A helical minibinder against a DUF3301 domain-containing protein

The target is a DUF3301 domain-containing protein from Alteromonadaceae, possibly a single domain of the full protein. Its sequence is: MLWGTLWLLLAFAVIAHFWTLRGISERAFTLANQYCDKHNLQFISLARIKTRPAWSRGKLTWYNEYAFEFSGNGEDASIGHLILIGHQLKDIAMPAYRI

The site is elongated, running along a helical stretch, hydrophobic at first and then more polar, to a group of strands and a neighbouring loop. The binder has 88 residues in two long helices joined by a loop, and begins as: NHHLEYLIFKIVLIIQLKIMMRMIRRDIKARKEMLKILEKNIRRSLRRGSKSIYKKLMKQYNRIKREIKELKIQLKITKIMLIIAENQ

Predicted structure:
Amino acid sequence: MLWGTLWLLLAFAVIAHFWTLRGISERAFTLANQYCDKHNLQFISLARIKTRPAWSRGKLTWYNEYAFEFSGNGEDASIGHLILIGHQLKDIAMPAYRI
Amino acid sequence: NHHLEYLIFKIVLIIQLKIMMRMIRRDIKARKEMLKILEKNIRRSLRRGSKSIYKKLMKQYNRIKREIKELKIQLKITKIMLIIAENQ
């Protein structure tokens, strides 16, 4: 009885911990919106498309690639790419877009 | 011995639950910031009259609101589990 209760609590804690580690892309979300604002583009959405461990400055960290949706003219949408290594912006890749 | 082992397990479980709650609260806060960004862009789409962009923005806004609701439920469950663990 008591061990079964503790086992269930531990299992739930591990599952929830893993779920919360799937991560919040707030920094990527903010950077994409700021970049769009700087270029007079309208930010729409952001999604993570790749995540993997990486080495940076002698430390194990995370490589994250995001796709973000934006519009130059308010009528159609284009997709750009944003790459973060840890907390640092590594790259932003933009297609040709219409204003 | 067994009593000491039980106390160690209890303490470790309590610490883990508190860490979980902190992470859930952080995730809720981050999503609230994302909502603020989306609200700004929704207002912009309304000013421009961009109906297709407005619909896409509202879809994302509603998705993130649902995620916050789910996280709040998870936080409540975790609080209950912490109370149970502390009273064992």

Helix 1 of the binder follows the target from Leu2 past Phe12, Glu26 and Phe29 to Gln42, while its loop and the start of helix 2 cover target Ile44, Ser45 and Gly74. All structures and binding outcomes here are computed, not measured. Each variant is compared with its parent, the best design up to that point.

It would seem that M34W/I64E leaves predicted affinity far lower. In the parent, binder Met34 lies against target Ser25, Glu26 and Phe29, and binder Ile64 meets the same ring. The variant cannot be placed reliably, but a bulky indole or a carboxylate beside Phe29 could each disturb this patch.

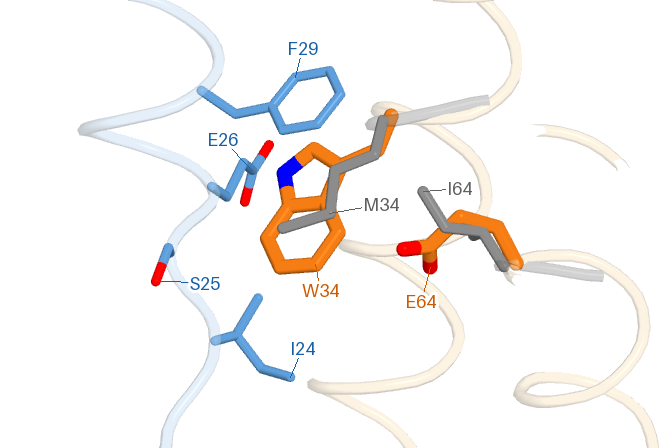
M34W/I64E laid onto the parent's pose near target Glu26 and Phe29, with old side chains gray, new ones orange and target residues blue. Each close-up shows one of several predicted models, with close polar atoms joined by dashes; only those that persist from model to model count as bonds in the text.

After M34F/S50Q/L57I, the binder shows a large loss in predicted affinity, again without a dependable pose. In the parent, binder Ser50 hydrogen-bonds to the backbone of target Gly74, and binder Leu57 rests on target Ile44. A ring at position 34 features in both variants so far, hinting that flexible methionine fits better, though neither isolates it.

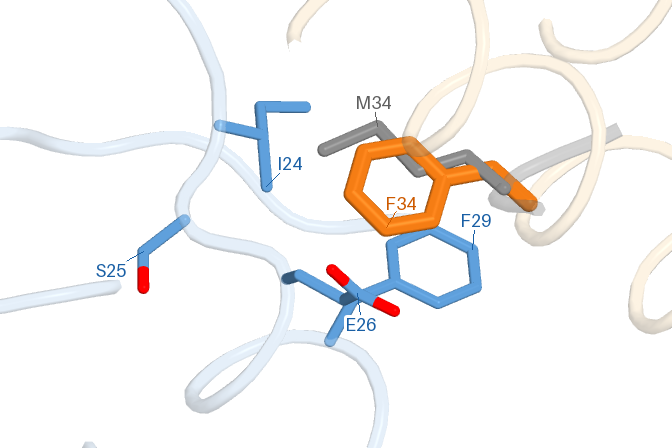
M34F beside target Ser25, Glu26 and Phe29.

Where Q60T is made, modelled affinity is preserved. Threonine in helix 2 touches target Ser45 just as glutamine does, so this contact apparently does not need the longer side chain. The parent is retained.

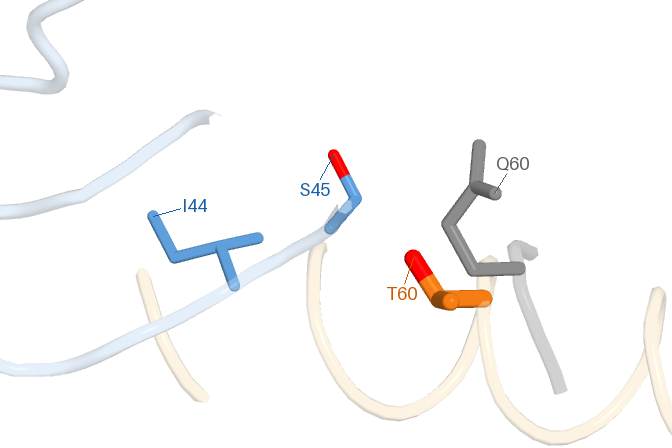
Q60T near target Ile44 and Ser45.

Swapping in I53V/L71S is expected to leave an equally good binder, and the pair is not adopted. Binder Val53 keeps isoleucine's contacts with target Gln42, Ile44 and Gly74 but no longer reaches target Ser71. Binder position 71, previously without a steady partner, grazes target Trp19 and Arg22 as the pose shifts.

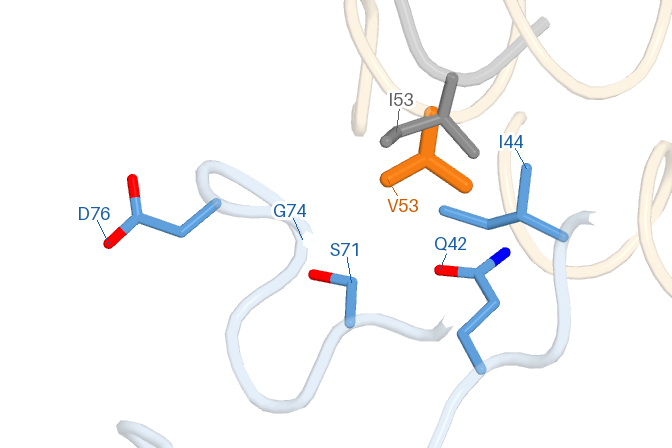
I53V among target Gln42, Ile44, Ser71 and Gly74.

Predicted binding after F9W/S50E is on par with that of the parent, which stays. The pose moves, and the binder's ring at position 9 trades target Trp3 for Leu8. Binder Glu50 still lies on target Gly74 but lacks serine's hydrogen bond, suggesting that this bond is dispensable.

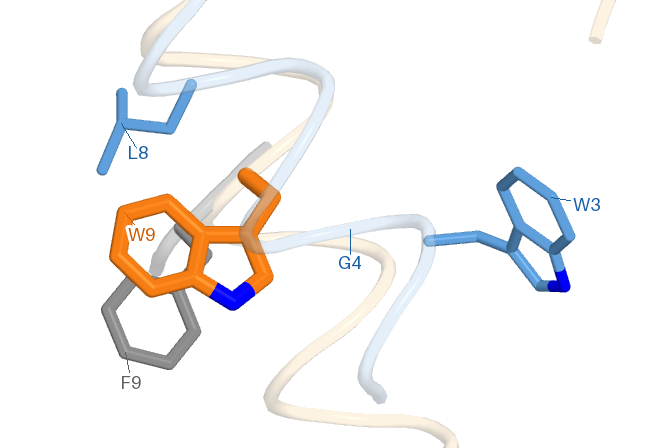
F9W near target Trp3, Gly4 and Leu8.

It would seem that S52R leaves computed affinity where it was. Binder Ser52, at the start of helix 2, hydrogen-bonds to the backbone of target Glu75, whereas arginine finds no lasting partner. That bond appears to matter little, and the parent is unchanged.

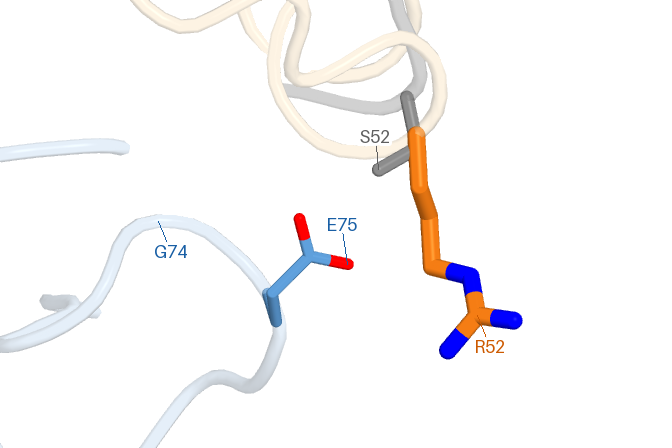
S52R beside target Gly74 and Glu75.

After A30K/I37A/R44M, the binder shows a loss in predicted affinity and has no reliable pose. In the parent, binder Ala30 sits against target Glu26, and binder Ile37 contacts target Phe29, Thr30, Asn33 and Phe43. Binder Arg44 forms a salt bridge with target Asp37 and a hydrogen bond to the backbone of target Leu41. Crowding, lost packing or lost polar bonds could each be responsible.

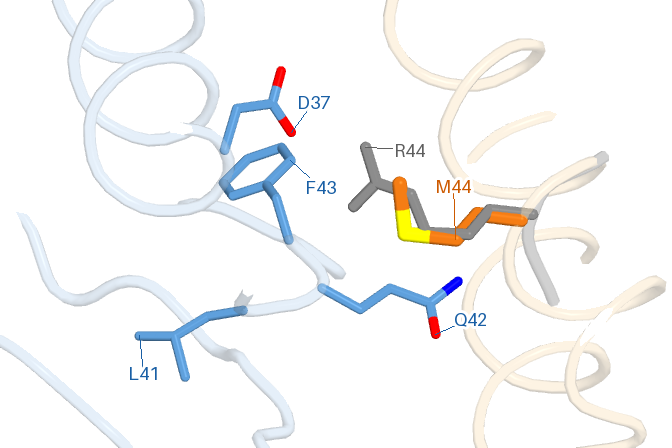
R44M laid onto the parent's pose near target Asp37, Leu41 and Gln42.

Where Y6L/M23Q/N41H is made, predicted affinity slips and the pose becomes uncertain. Binder Tyr6 and Met23 originally touch target Leu2 and His17, respectively. Binder Asn41 hydrogen-bonds to target Asn33, makes a backbone hydrogen bond with Gln42 and lies on Phe43. Histidine may not reproduce that compact arrangement, but the other substitutions could equally be at fault.

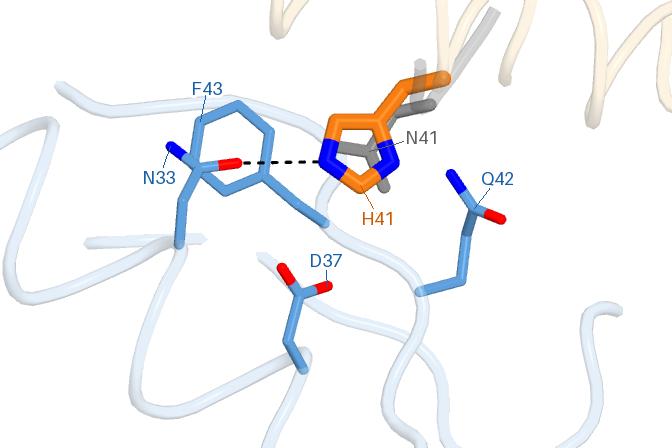
N41H near target Asn33, Gln42 and Phe43.

Swapping in E33R is predicted to make a weaker binder. Binder Glu33 lies against target Glu26, so reversing its charge might have relieved a repulsion. Instead no trustworthy pose emerges, and the parent's contacts do not explain why.

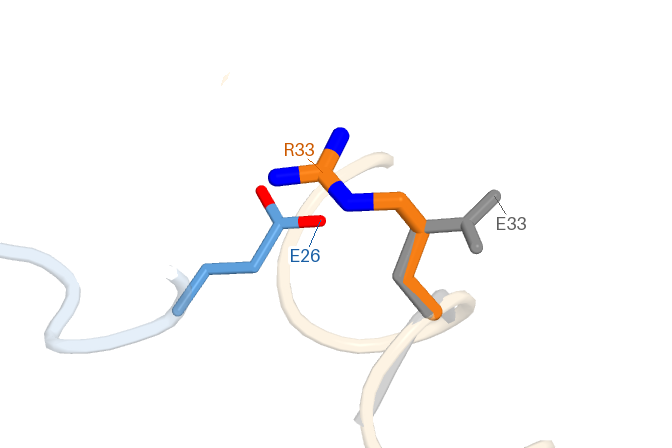
E33R laid onto the parent's pose beside target Glu26.

Modelled binding after I53S/L71V is worse than the parent's, with no dependable pose. Binder Leu71 has no steady contact to lose, whereas binder Ile53 nestles among target Gln42, Ile44, Ser71 and Gly74. Since valine is tolerated at 53, the likelier cause is that serine offers too little nonpolar surface.

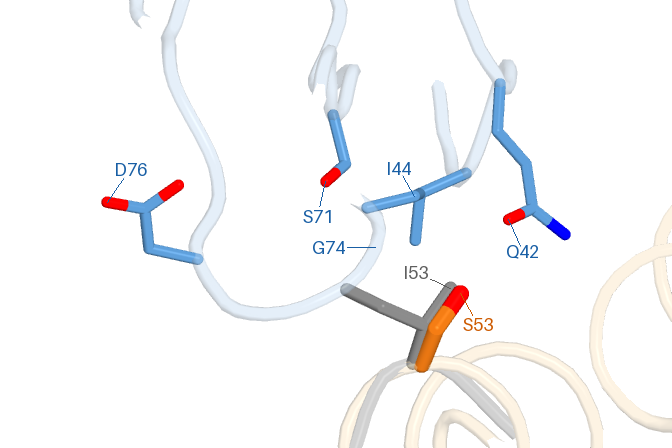
I53S laid onto the parent's pose among target Gln42, Ile44, Ser71 and Gly74.

It would seem that F9Q/R48N leaves predicted affinity higher, and this variant becomes the parent. Binder Phe9 rested on target Trp3; glutamine instead hydrogen-bonds to target Thr5 and the backbone of Met1. Binder position 48 is marginal before and after. The pose shifts, bringing binder Gln16 and Ile19 onto target Phe12, while binder Arg44 loses its salt bridge with target Asp37. The gain may reflect this reseating as much as either side chain.

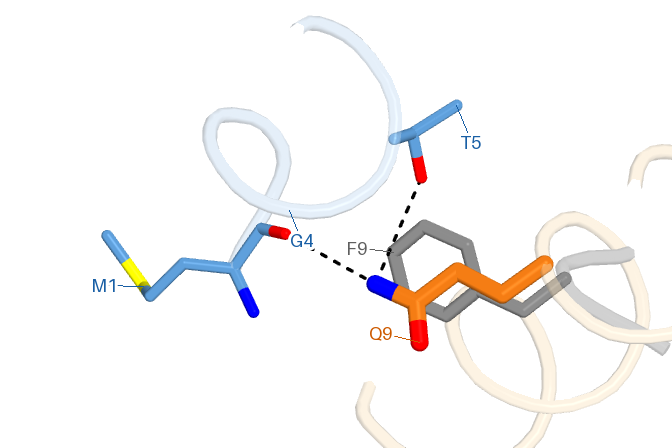
F9Q near target Met1, Gly4 and Thr5, with the old binder laid onto the new pose.

After R31K/S52R/I64V, the binder shows a gain in predicted affinity, and all three are carried forward. Binder Arg31, in helix 1, forms a salt bridge with target Glu26 but lies close to the like charge of target Arg22. Lysine keeps the bridge without that close approach. Binder positions 52 and 64 make no steady contact in either design, so reduced repulsion is a plausible, though unisolated, explanation.

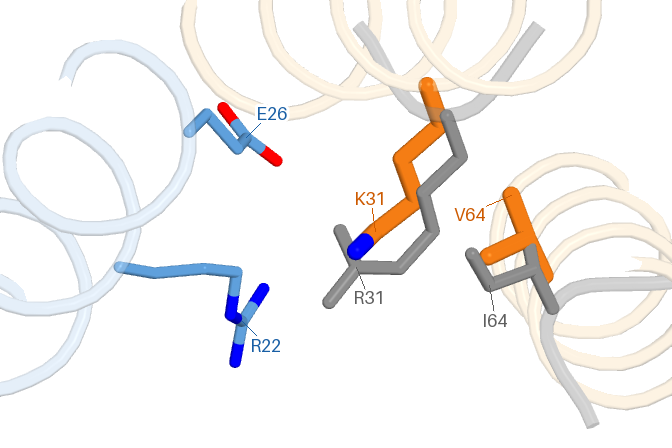
R31K/I64V with target Arg22 and Glu26.

Where I24P/R44E is made, computed affinity drops steeply. Proline gives up binder Ile24's contact with target Trp19 and, lacking an amide hydrogen, may distort helix 1. Binder Glu44 cannot donate arginine's hydrogen bonds to the backbone of target Asn40 and Leu41, and only brushes Gln42. The salt bridge from binder Lys31 to target Glu26 also disappears. Either substitution could account for the fall.

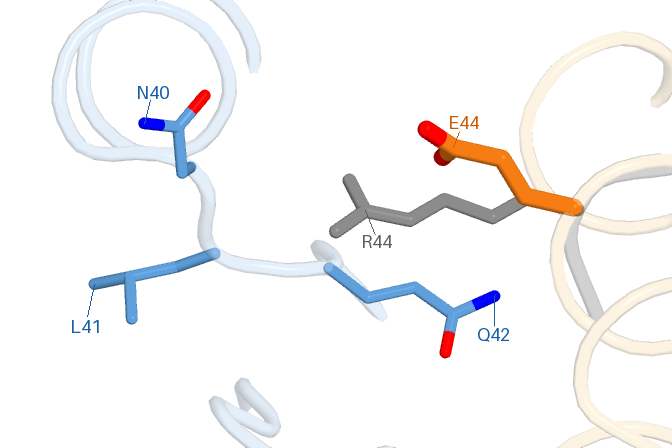
R44E beside target Asn40, Leu41 and Gln42.

Swapping in D27S is predicted to make a stronger binder, which becomes the parent. Binder Asp27, midway along helix 1, pairs with target Arg22 but sits near the negative charge of target Glu26. Serine hydrogen-bonds to Glu26 and touches target Trp19, while binder Lys31 gains packing against Glu26. Turning that repulsion into a hydrogen bond seems to outweigh the lost salt bridge.

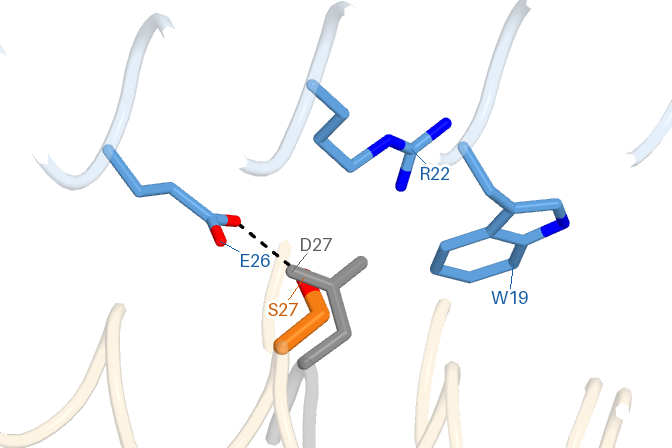
D27S among target Trp19, Arg22 and Glu26.

Predicted binding after Q9E/S27I is far worse than the parent's. Binder Glu9 still touches target Thr5 but loses glutamine's hydrogen bonds to it and to Met1. Binder Ile27 contacts target Trp19 and Arg22 but cannot hydrogen-bond to Glu26. Polar bonds vanish at both positions, so the cost cannot be apportioned.

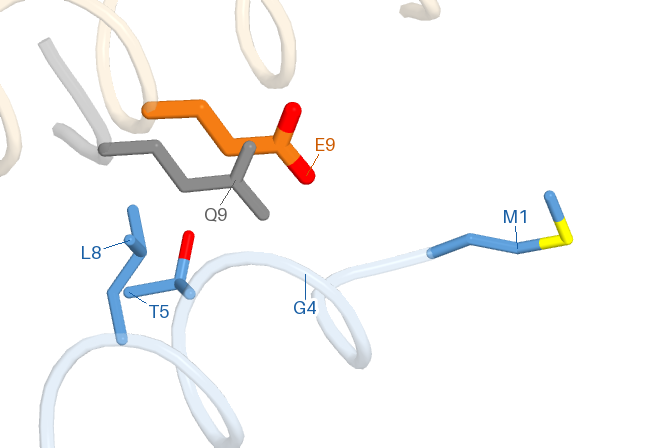
Q9E near target Met1, Thr5 and Leu8.

It would seem that Q9F/K31R leaves modelled affinity about where it was, so the parent stands. Binder Phe9 replaces glutamine's hydrogen bonds with packing on target Gly4, Thr5 and Leu8. Binder Arg31 keeps the bridge to target Glu26 and again approaches Arg22. Both starting residues thus return at no evident cost, which cautions against crediting the earlier gains to Gln9 or Lys31 alone.

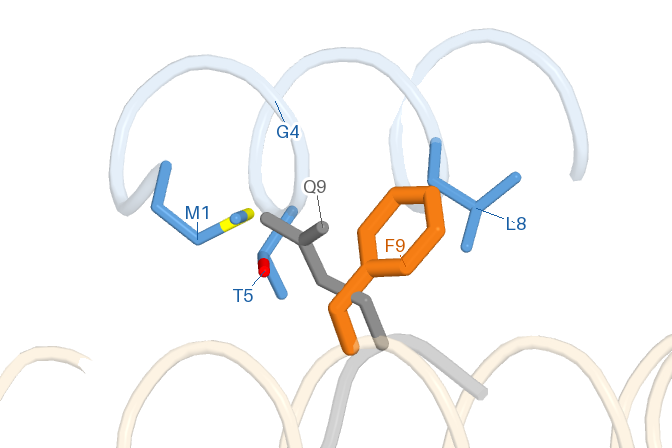
Q9F near target Gly4, Thr5 and Leu8.

After S27Y, the binder shows a large loss in predicted affinity. Tyrosine spreads over target Trp19, Arg22, Gly23 and Glu26 and hydrogen-bonds to the backbone of Trp19. However, serine's bond to Glu26 is gone, binder Ala30 and Lys31 no longer pack against Glu26, and binder Leu71 leaves Trp19. The ring probably wedges the surfaces apart, gaining contacts at its neighbours' expense.

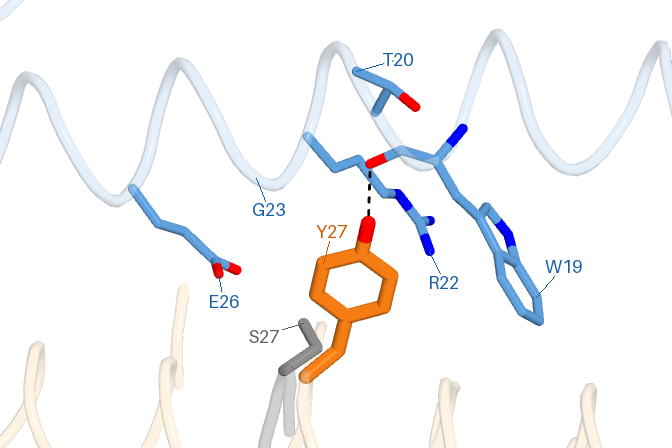
S27Y among target Trp19, Arg22, Gly23 and Glu26.

Where I24G is made, predicted affinity is preserved, and the parent is kept. Glycine at this binder position scarcely reaches target Trp19, so isoleucine's packing there seems expendable. The earlier fall with I24P/R44E therefore more likely reflects proline's effect on the backbone, the charge reversal, or both.

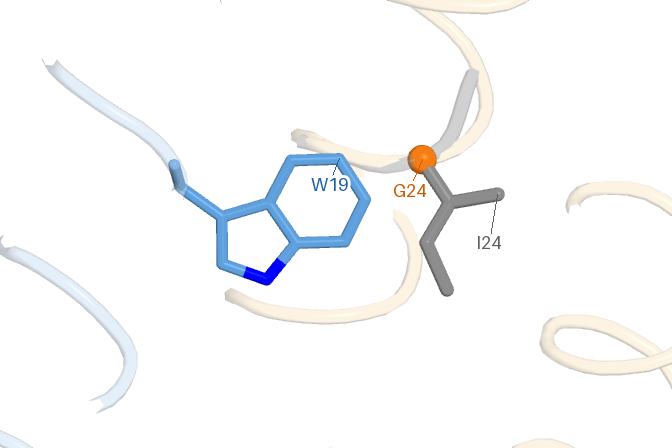
I24G beside target Trp19.

The best design overall carries F9Q/D27S/R31K/R48N/S52R/I64V. It is predicted to bind far better than the starting design, and its interface is modelled with confidence. Its sequence is: NHHLEYLIQKIVLIIQLKIMMRMIRRSIKAKKEMLKILEKNIRRSLRNGSKRIYKKLMKQYNRVKREIKELKIQLKITKIMLIIAENQ

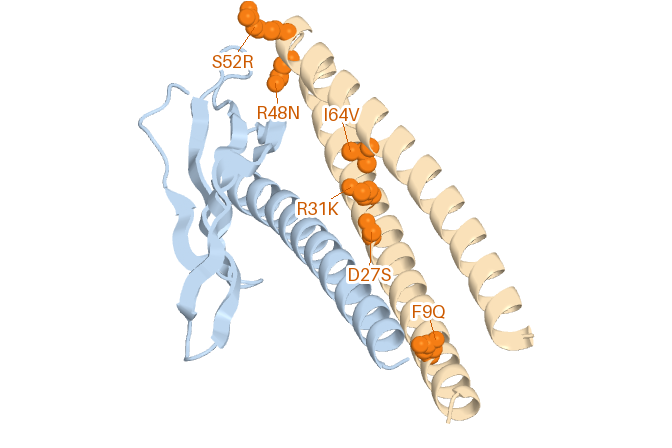
The final complex, with the target pale blue, the binder pale orange and side chains that differ from the start as orange spheres.

The predictions favor a long helix following the target's helical stretch, with a second helix covering its strands. The clearest preference is at binder position 27, for a small, neutral hydrogen-bond donor facing target Glu26; aspartate fares less well, and tyrosine much worse. Nearby, lysine or arginine at binder position 31 supplies a salt bridge to the same glutamate. Binder Met34, Ile37 and Leu38 cover target Phe29, Asn41 and Arg44 hydrogen-bond around target Asn33 and Leu41, and a branched aliphatic residue at binder position 53 packs against target Ile44. These latter assignments rest on modelled contacts and combined substitutions, so they are less certain.

Binder positions 24, 50, 52 and 60 tolerate some change, and position 9 accepts glutamine or an aromatic ring. The predictions argue directly against tyrosine at binder position 27 and arginine at 33. More tentatively, they disfavor rings at 34, isoleucine at 27, serine at 53, glutamate at 9 or 44, and proline within helix 1.